# Substitutions in a minibinder against a sulfurtransferase

The target was a sulfurtransferase from Pseudomonadota, possibly a single domain of the full protein. Its binding site spanned helices and loops, mixing hydrophobic side chains with arginines and lysines. All structures and binding effects described here were computed, not measured.

Target sequence: MKKLGFSIFIYLISTMASAEVFEIGNNQLSSLIEKQVPIIDIRRQEEWNQTGIVKDSILMTFFNKNGKADTENWLKNLDLVAKKNEPFILICRTGRRTSLVAKFLSEKLNYEKVYDVTDGITEWIKKGNTVVKP

Starting minibinder, 72 residues: SEAEVIEEMDDLIREIYVLLEFGTAPAIAKAQRLLAKLEDIIENDPPLTEKTRENYREIVKGIKKALNKLLQ

Here is the predicted structure of the unmutated complex.
């Protein structure tokens, strides 16, 4: 009688690192900045000049005035800031642009720790937080 | 107002370009539906000036060029 090897292969269910977007508010933004997580402002230069920027923001425009992106070059610059398993923060004016970009980075390119400031720099300023000259 | 319509058009344009970066068949189909909506706004929404319409017609030409390259 052959024993049917009913060894349930306990496969290591590889916990595939789940690509995920973390939507954050201003308190979490302040906490992550204190931990030196890089913050990327994806707005255009005229917007930085108009409002100021969050201190130490890395200034990397994603969408030009016509709504198009040089995605290839933008991603090369992102790789200098954070690897796919490293955290970084995206901020824009109101969160609308960063919601699109964060989803793309997470779902298409498998960035694992994308933090998206859901109400953008507008809410940061409204709550009395400091901005600096770009 | 013209400003509100411009904001809506800019949102559509950005979403279209991100969908083209996704590049999947469902994403491209959605980009095409959004492009049709954008063209309707450009031609038919009353608050737009003719200068604004012409600017956005040029942007649509760029989107169509990008779409055509993907569909080859």

Binder helix 1 supplied most of the starting interface, running from target R96 and R97, past F63 and L100, to F104 and K108. Binder helix 3 touched the target loop at N66. Each mutant was made from the current lead, the best design so far, and compared with it.

## 1. R14L and E21Y

Together, R14L and E21Y were predicted to be strongly deleterious. On binder helix 1, R14 had rested against target F63 and R97, close to the like charges of R44 and R97, while E21 had met target T71 and F104. The mutant could not be placed reliably, and neither substitution could be singled out. The starting design remained the current lead.

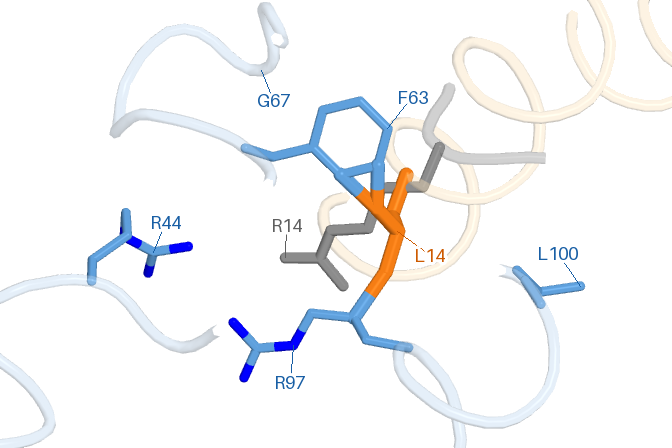
R14L near target R44, F63 and R97, with the old side chain gray, the new one orange and target residues blue. The close-ups each come from a single predicted structure, whose polar contacts are dashed; the text follows the consensus of the predictions, so the two can differ.

## 2. E15D

E15D was predicted to be highly deleterious and was dropped. Binder E15, on helix 1, had lain against target L100. Aspartate keeps the charge but is one methylene shorter, so lost reach may have mattered, though no dependable pose was available to confirm this.

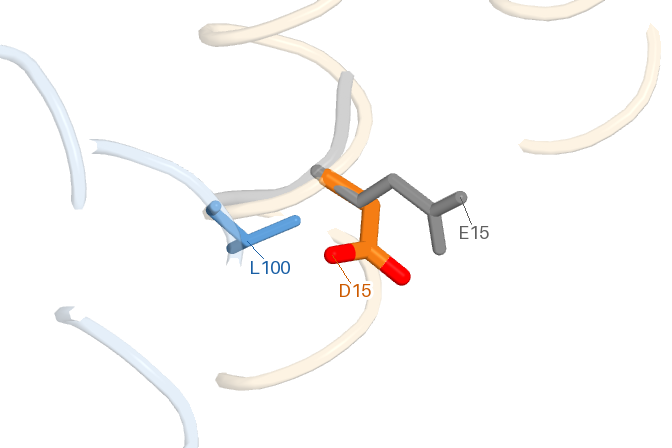
E15D laid onto the earlier pose, beside target L100.

## 3. Y17E and E21M

The prediction for Y17E with E21M was deleterious, and the current lead stayed. Binder Y17, on helix 1, had covered target loop residues G67 and K68, and E21 had touched target T71 and F104. Glycine leaves backbone exposed for a flat ring to lie on, so losing tyrosine may have hurt, but the new contacts were uncertain and E21M could also have contributed.

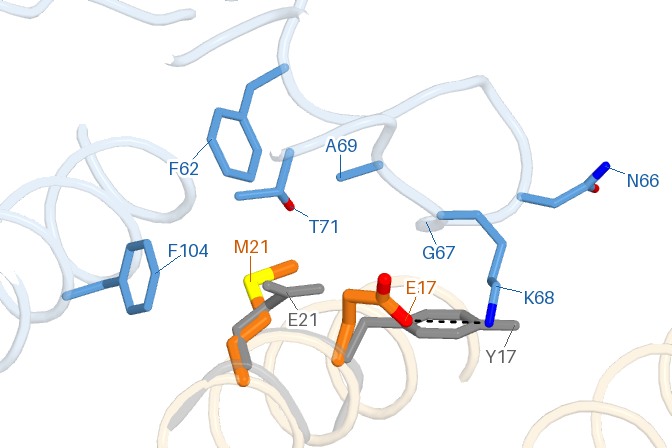
Y17E and E21M with target G67, K68, T71 and F104.

## 4. R14W

R14W was rejected, with a strongly deleterious predicted effect. It removed the binder's positive charge near target R44 and R97 and offered a large ring to F63, yet no clear binding mode emerged. The fused rings may have been the wrong shape for this space.

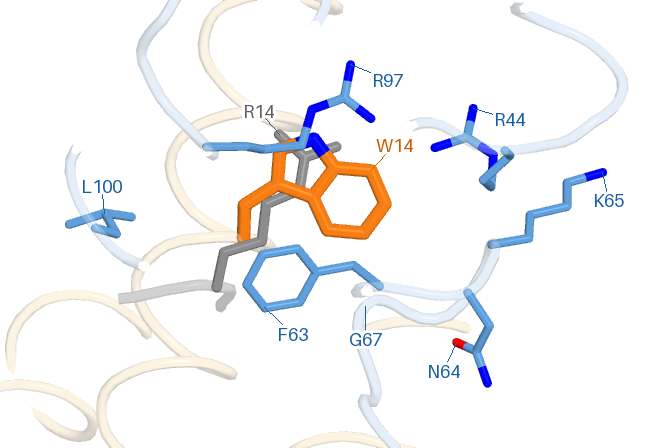
R14W among target R44, F63, G67 and R97.

## 5. R14D and L70A

Combining R14D with L70A was predicted to be severely deleterious, so neither was kept. Aspartate's charge might have suited target R44 and R97, but its short side chain probably could not replace arginine's packing against F63. Binder L70, on helix 3, had no consistent target contact, so any effect there was presumably indirect. The mutant's placement remained unresolved.

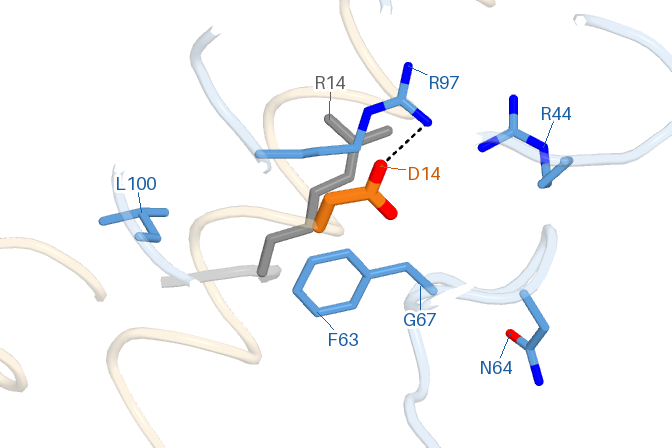
R14D near target R44, F63 and R97.

## 6. E15W and E21S

The mutant carrying E15W and E21S was predicted to be strongly deleterious and was set aside. The binder's glutamates had leaned on target L100 and on T71 and F104, respectively. Tryptophan might have crowded the first patch, or serine fallen short of the second, but the modelled complex was too uncertain to tell.

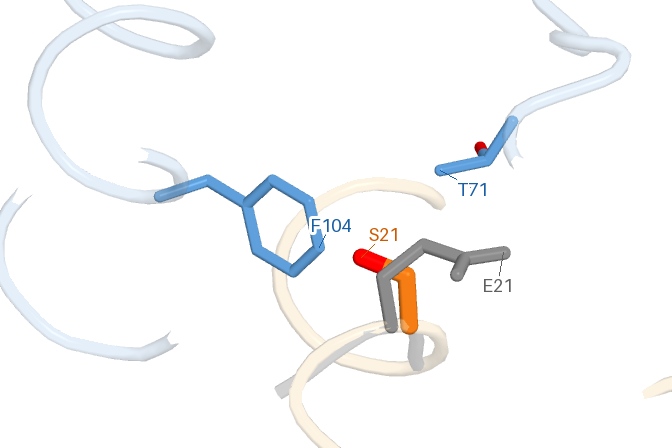
E21S overlaid on the earlier pose, with target T71 and F104.

## 7. R14L

On its own, R14L was predicted to be highly deleterious and was discarded. Arginine's contacts with target F63 and R97 gave way to no reliable arrangement, showing that this substitution could cause a large loss without the E21Y of mutant 1. Exchanging the like charge for a hydrophobic group was evidently not enough, perhaps because leucine lacked reach.

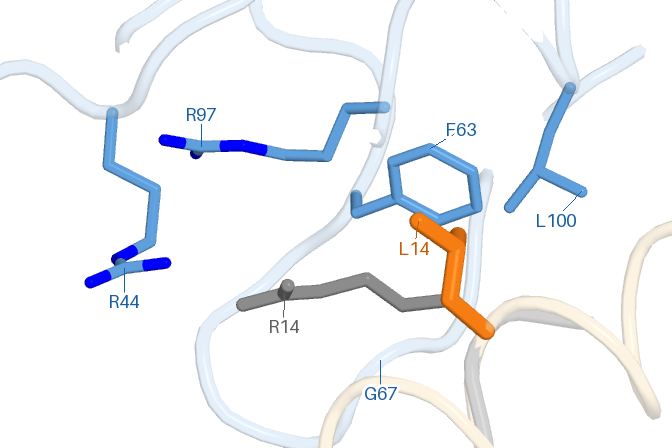
R14L laid onto the earlier pose, near target R44, F63 and R97.

## 8. I59W

A strongly deleterious effect was predicted for I59W, leaving the current lead unchanged. Binder I59 had linked helix 3 to target N66. Tryptophan may have been too bulky to fit between helix and loop, although its own contacts could not be established.

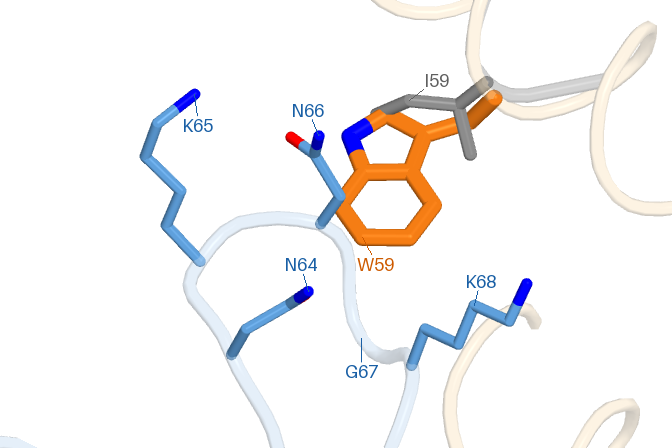
I59W superimposed on the earlier pose, beside target residues N64 to K68.

## 9. Y17F and F22I

Y17F and F22I were jointly predicted to be severely deleterious and were not retained. Binder Y17 lost only its hydroxyl beside target G67 and K68. Binder F22, on helix 1, had nestled among target K103, F104, E107 and K108, with a backbone hydrogen bond to K108. Smaller, branched isoleucine may have filled that patch poorly, but the substitutions were not separated and the pose was unreliable.

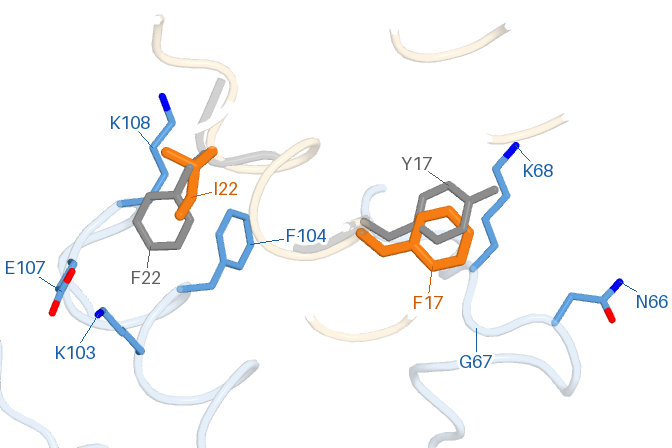
Y17F and F22I on the earlier pose, with target G67, K68, F104 and K108.

## 10. E15I and I59T

Pairing E15I with I59T gave a strongly deleterious prediction, and the starting design stayed in place. The substitutions altered the binder's contacts with target L100 and N66, respectively. Isoleucine might seem a natural partner for leucine, but without a credible pose the contacts did not explain the loss.

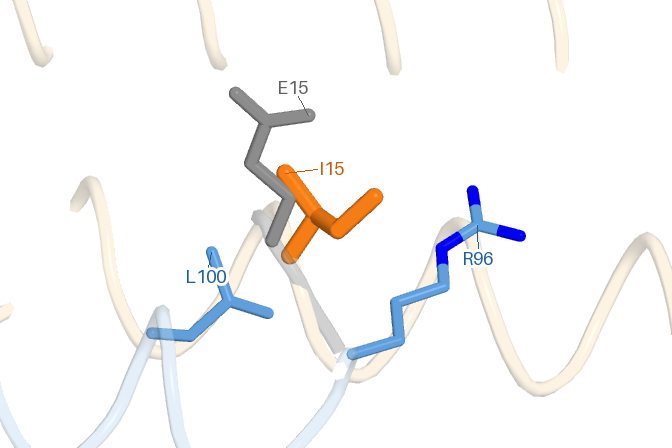
E15I beside target R96 and L100.

## 11. R14E and I42T

R14E with I42T was predicted to be beneficial, and both passed into the current lead. Binder E14 kept the packing against target F63 and R97, added G67 and formed a salt bridge with R96. Binder V18 also gained contact with target L100.

Glutamate plausibly turned repulsion into attraction while reaching farther than aspartate. Binder position 42, on helix 2, made no lasting target contact before or after, so R14E was the likelier cause, though it was not tested alone.

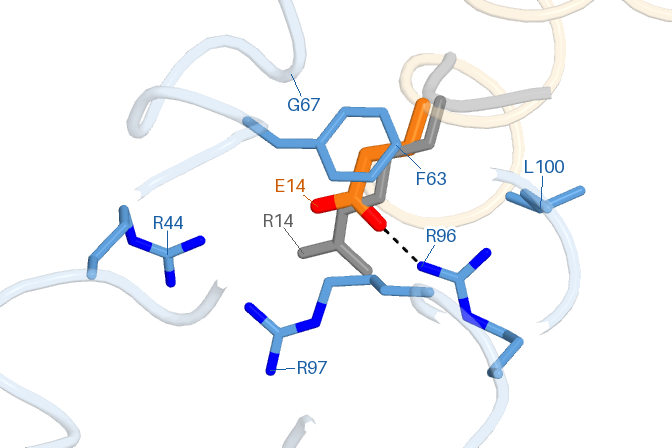
R14E with target F63, G67, R96 and R97.

## 12. F22V

F22V was predicted to be highly deleterious and was not carried forward. Valine probably could not span the surface that the binder's ring had covered across target K103, F104, E107 and K108. No trustworthy pose emerged, but here the loss could be assigned to position 22 alone.

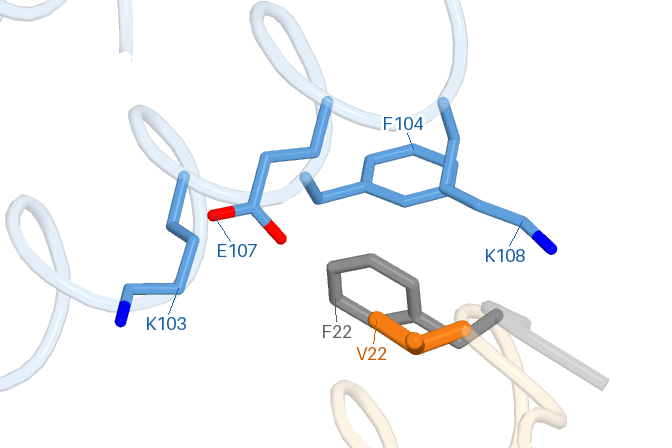
F22V beside target K103, F104, E107 and K108.

## 13. E14Y

E14Y was predicted to be strongly beneficial, and this mutant became the current lead. Binder Y14 retained contact with target F63, G67 and R97 but gave up the salt bridge to R96. Elsewhere, binder E21 gained a hydrogen bond to target T71.

Negative charge was therefore not required at position 14. Tyrosine's ring may have packed more fully against phenylalanine and arginine, with a hydroxyl suited to the polar surroundings. The losses with leucine and tryptophan, albeit in the starting design, suggested a specific fit beyond hydrophobicity or size.

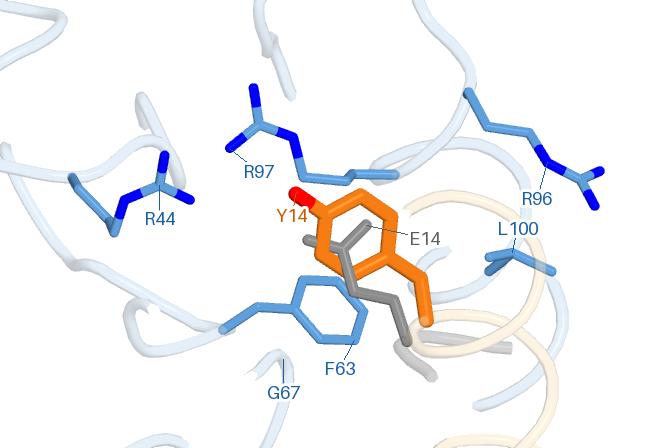
E14Y among target F63, G67, R96 and R97.

## 14. Y14D

The prediction for Y14D was severely deleterious, so tyrosine stayed. The binder lost the ring that had lain against target F63, G67 and R97, and its position became uncertain. As in mutant 5, aspartate seemed too short despite its complementary charge.

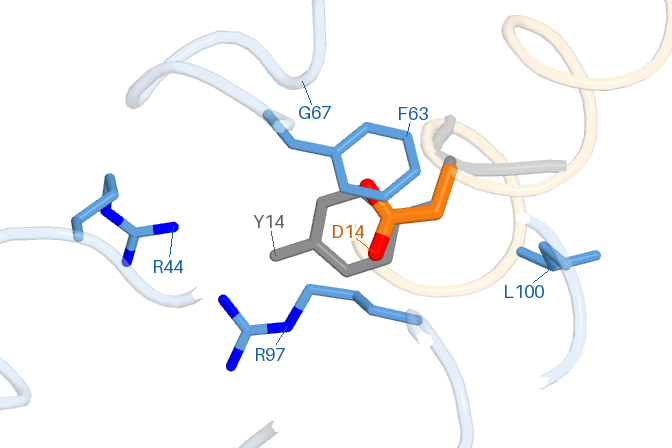
Y14D overlaid on the earlier pose, near target F63, G67 and R97.

## 15. Y14E and F22M

Y14E together with F22M was predicted to be deleterious, and neither was adopted. Binder E14 kept tyrosine's packing partners and restored the salt bridge to target R96. Binder M22 preserved the backbone hydrogen bond to target K108 but packed only against F104.

Binder E21 exchanged its hydrogen bond to target T71 for a backbone one to K108, and binder I59 lost contact with target N66. Since Y14E undid a large gain, methionine's share of the outcome was unclear.

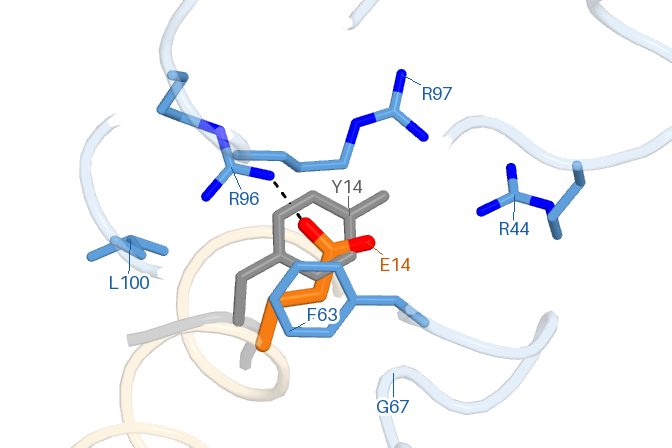
Y14E with target F63, G67, R96 and R97.

## 16. E7D

E7D was predicted to be neutral, and the current lead kept glutamate. Binder E7, on helix 1, had initially paired with target R96 but by now formed a salt bridge with R93. Aspartate made the same bridge, suggesting that length mattered little here.

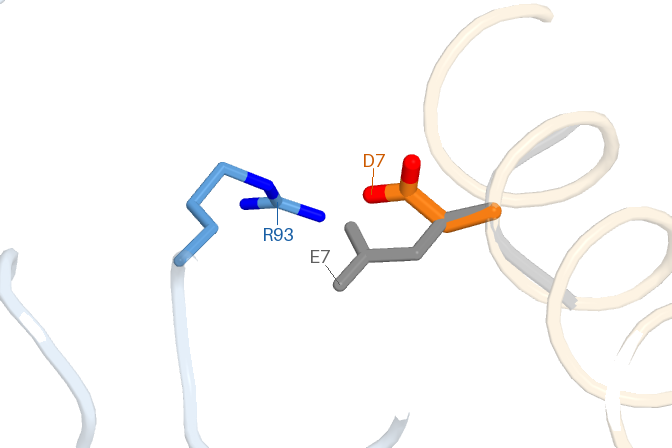
E7D beside target R93.

## 17. E7Q and F22Y

For E7Q with F22Y, the predicted effect was strongly deleterious, and the pair was rejected. Glutamine removed the binder charge that had paired with target R93, while tyrosine added a hydroxyl to the ring lodged among target K103, F104, E107 and K108. Either could have been responsible, and no convincing pose distinguished them.

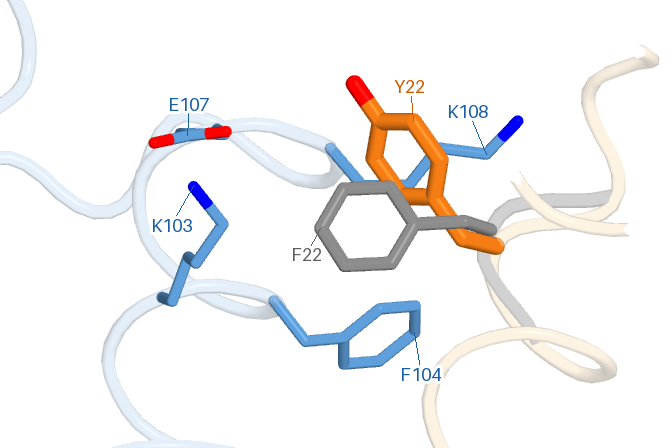
F22Y laid onto the earlier pose, with target K103, F104, E107 and K108.

## The final design and what the predictions favored

Mutant 13 was the best design overall. It differed from the start by R14Y and I42T, was predicted to be far better, and had a confidently modelled interface.

Final sequence: SEAEVIEEMDDLIYEIYVLLEFGTAPAIAKAQRLLAKLEDITENDPPLTEKTRENYREIVKGIKKALNKLLQ

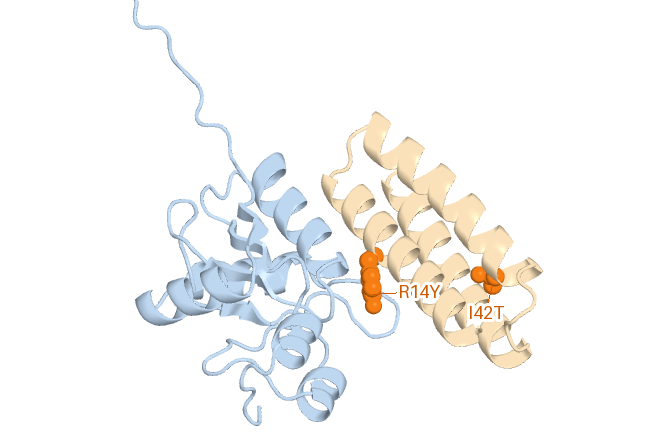
The whole final complex, with the target pale blue, the binder pale orange and the side chains changed by R14Y and I42T as orange spheres.

The predictions favored an interface carried by binder helix 1, with tyrosine at 14 against target F63, G67 and R97, and phenylalanine at 22 against target K103, F104, E107 and K108. Binder I13, Y17 and V18 added packing around target G67, K68, F63 and L100, although their individual contributions were not isolated. On helix 3, isoleucine at 59 suited target N66.

Acidic binder residues completed the favored pattern. Position 7 accepted glutamate or aspartate opposite target R93, E15 bridged to target R96 while touching L100, and E21 hydrogen-bonded to target T71.

Single substitutions argued against leucine, tryptophan or aspartate at binder position 14, aspartate at 15, valine at 22 and tryptophan at 59. Overall, the predictions favored well-fitting aromatic rings on the packing surfaces and acids able to reach the target's arginines.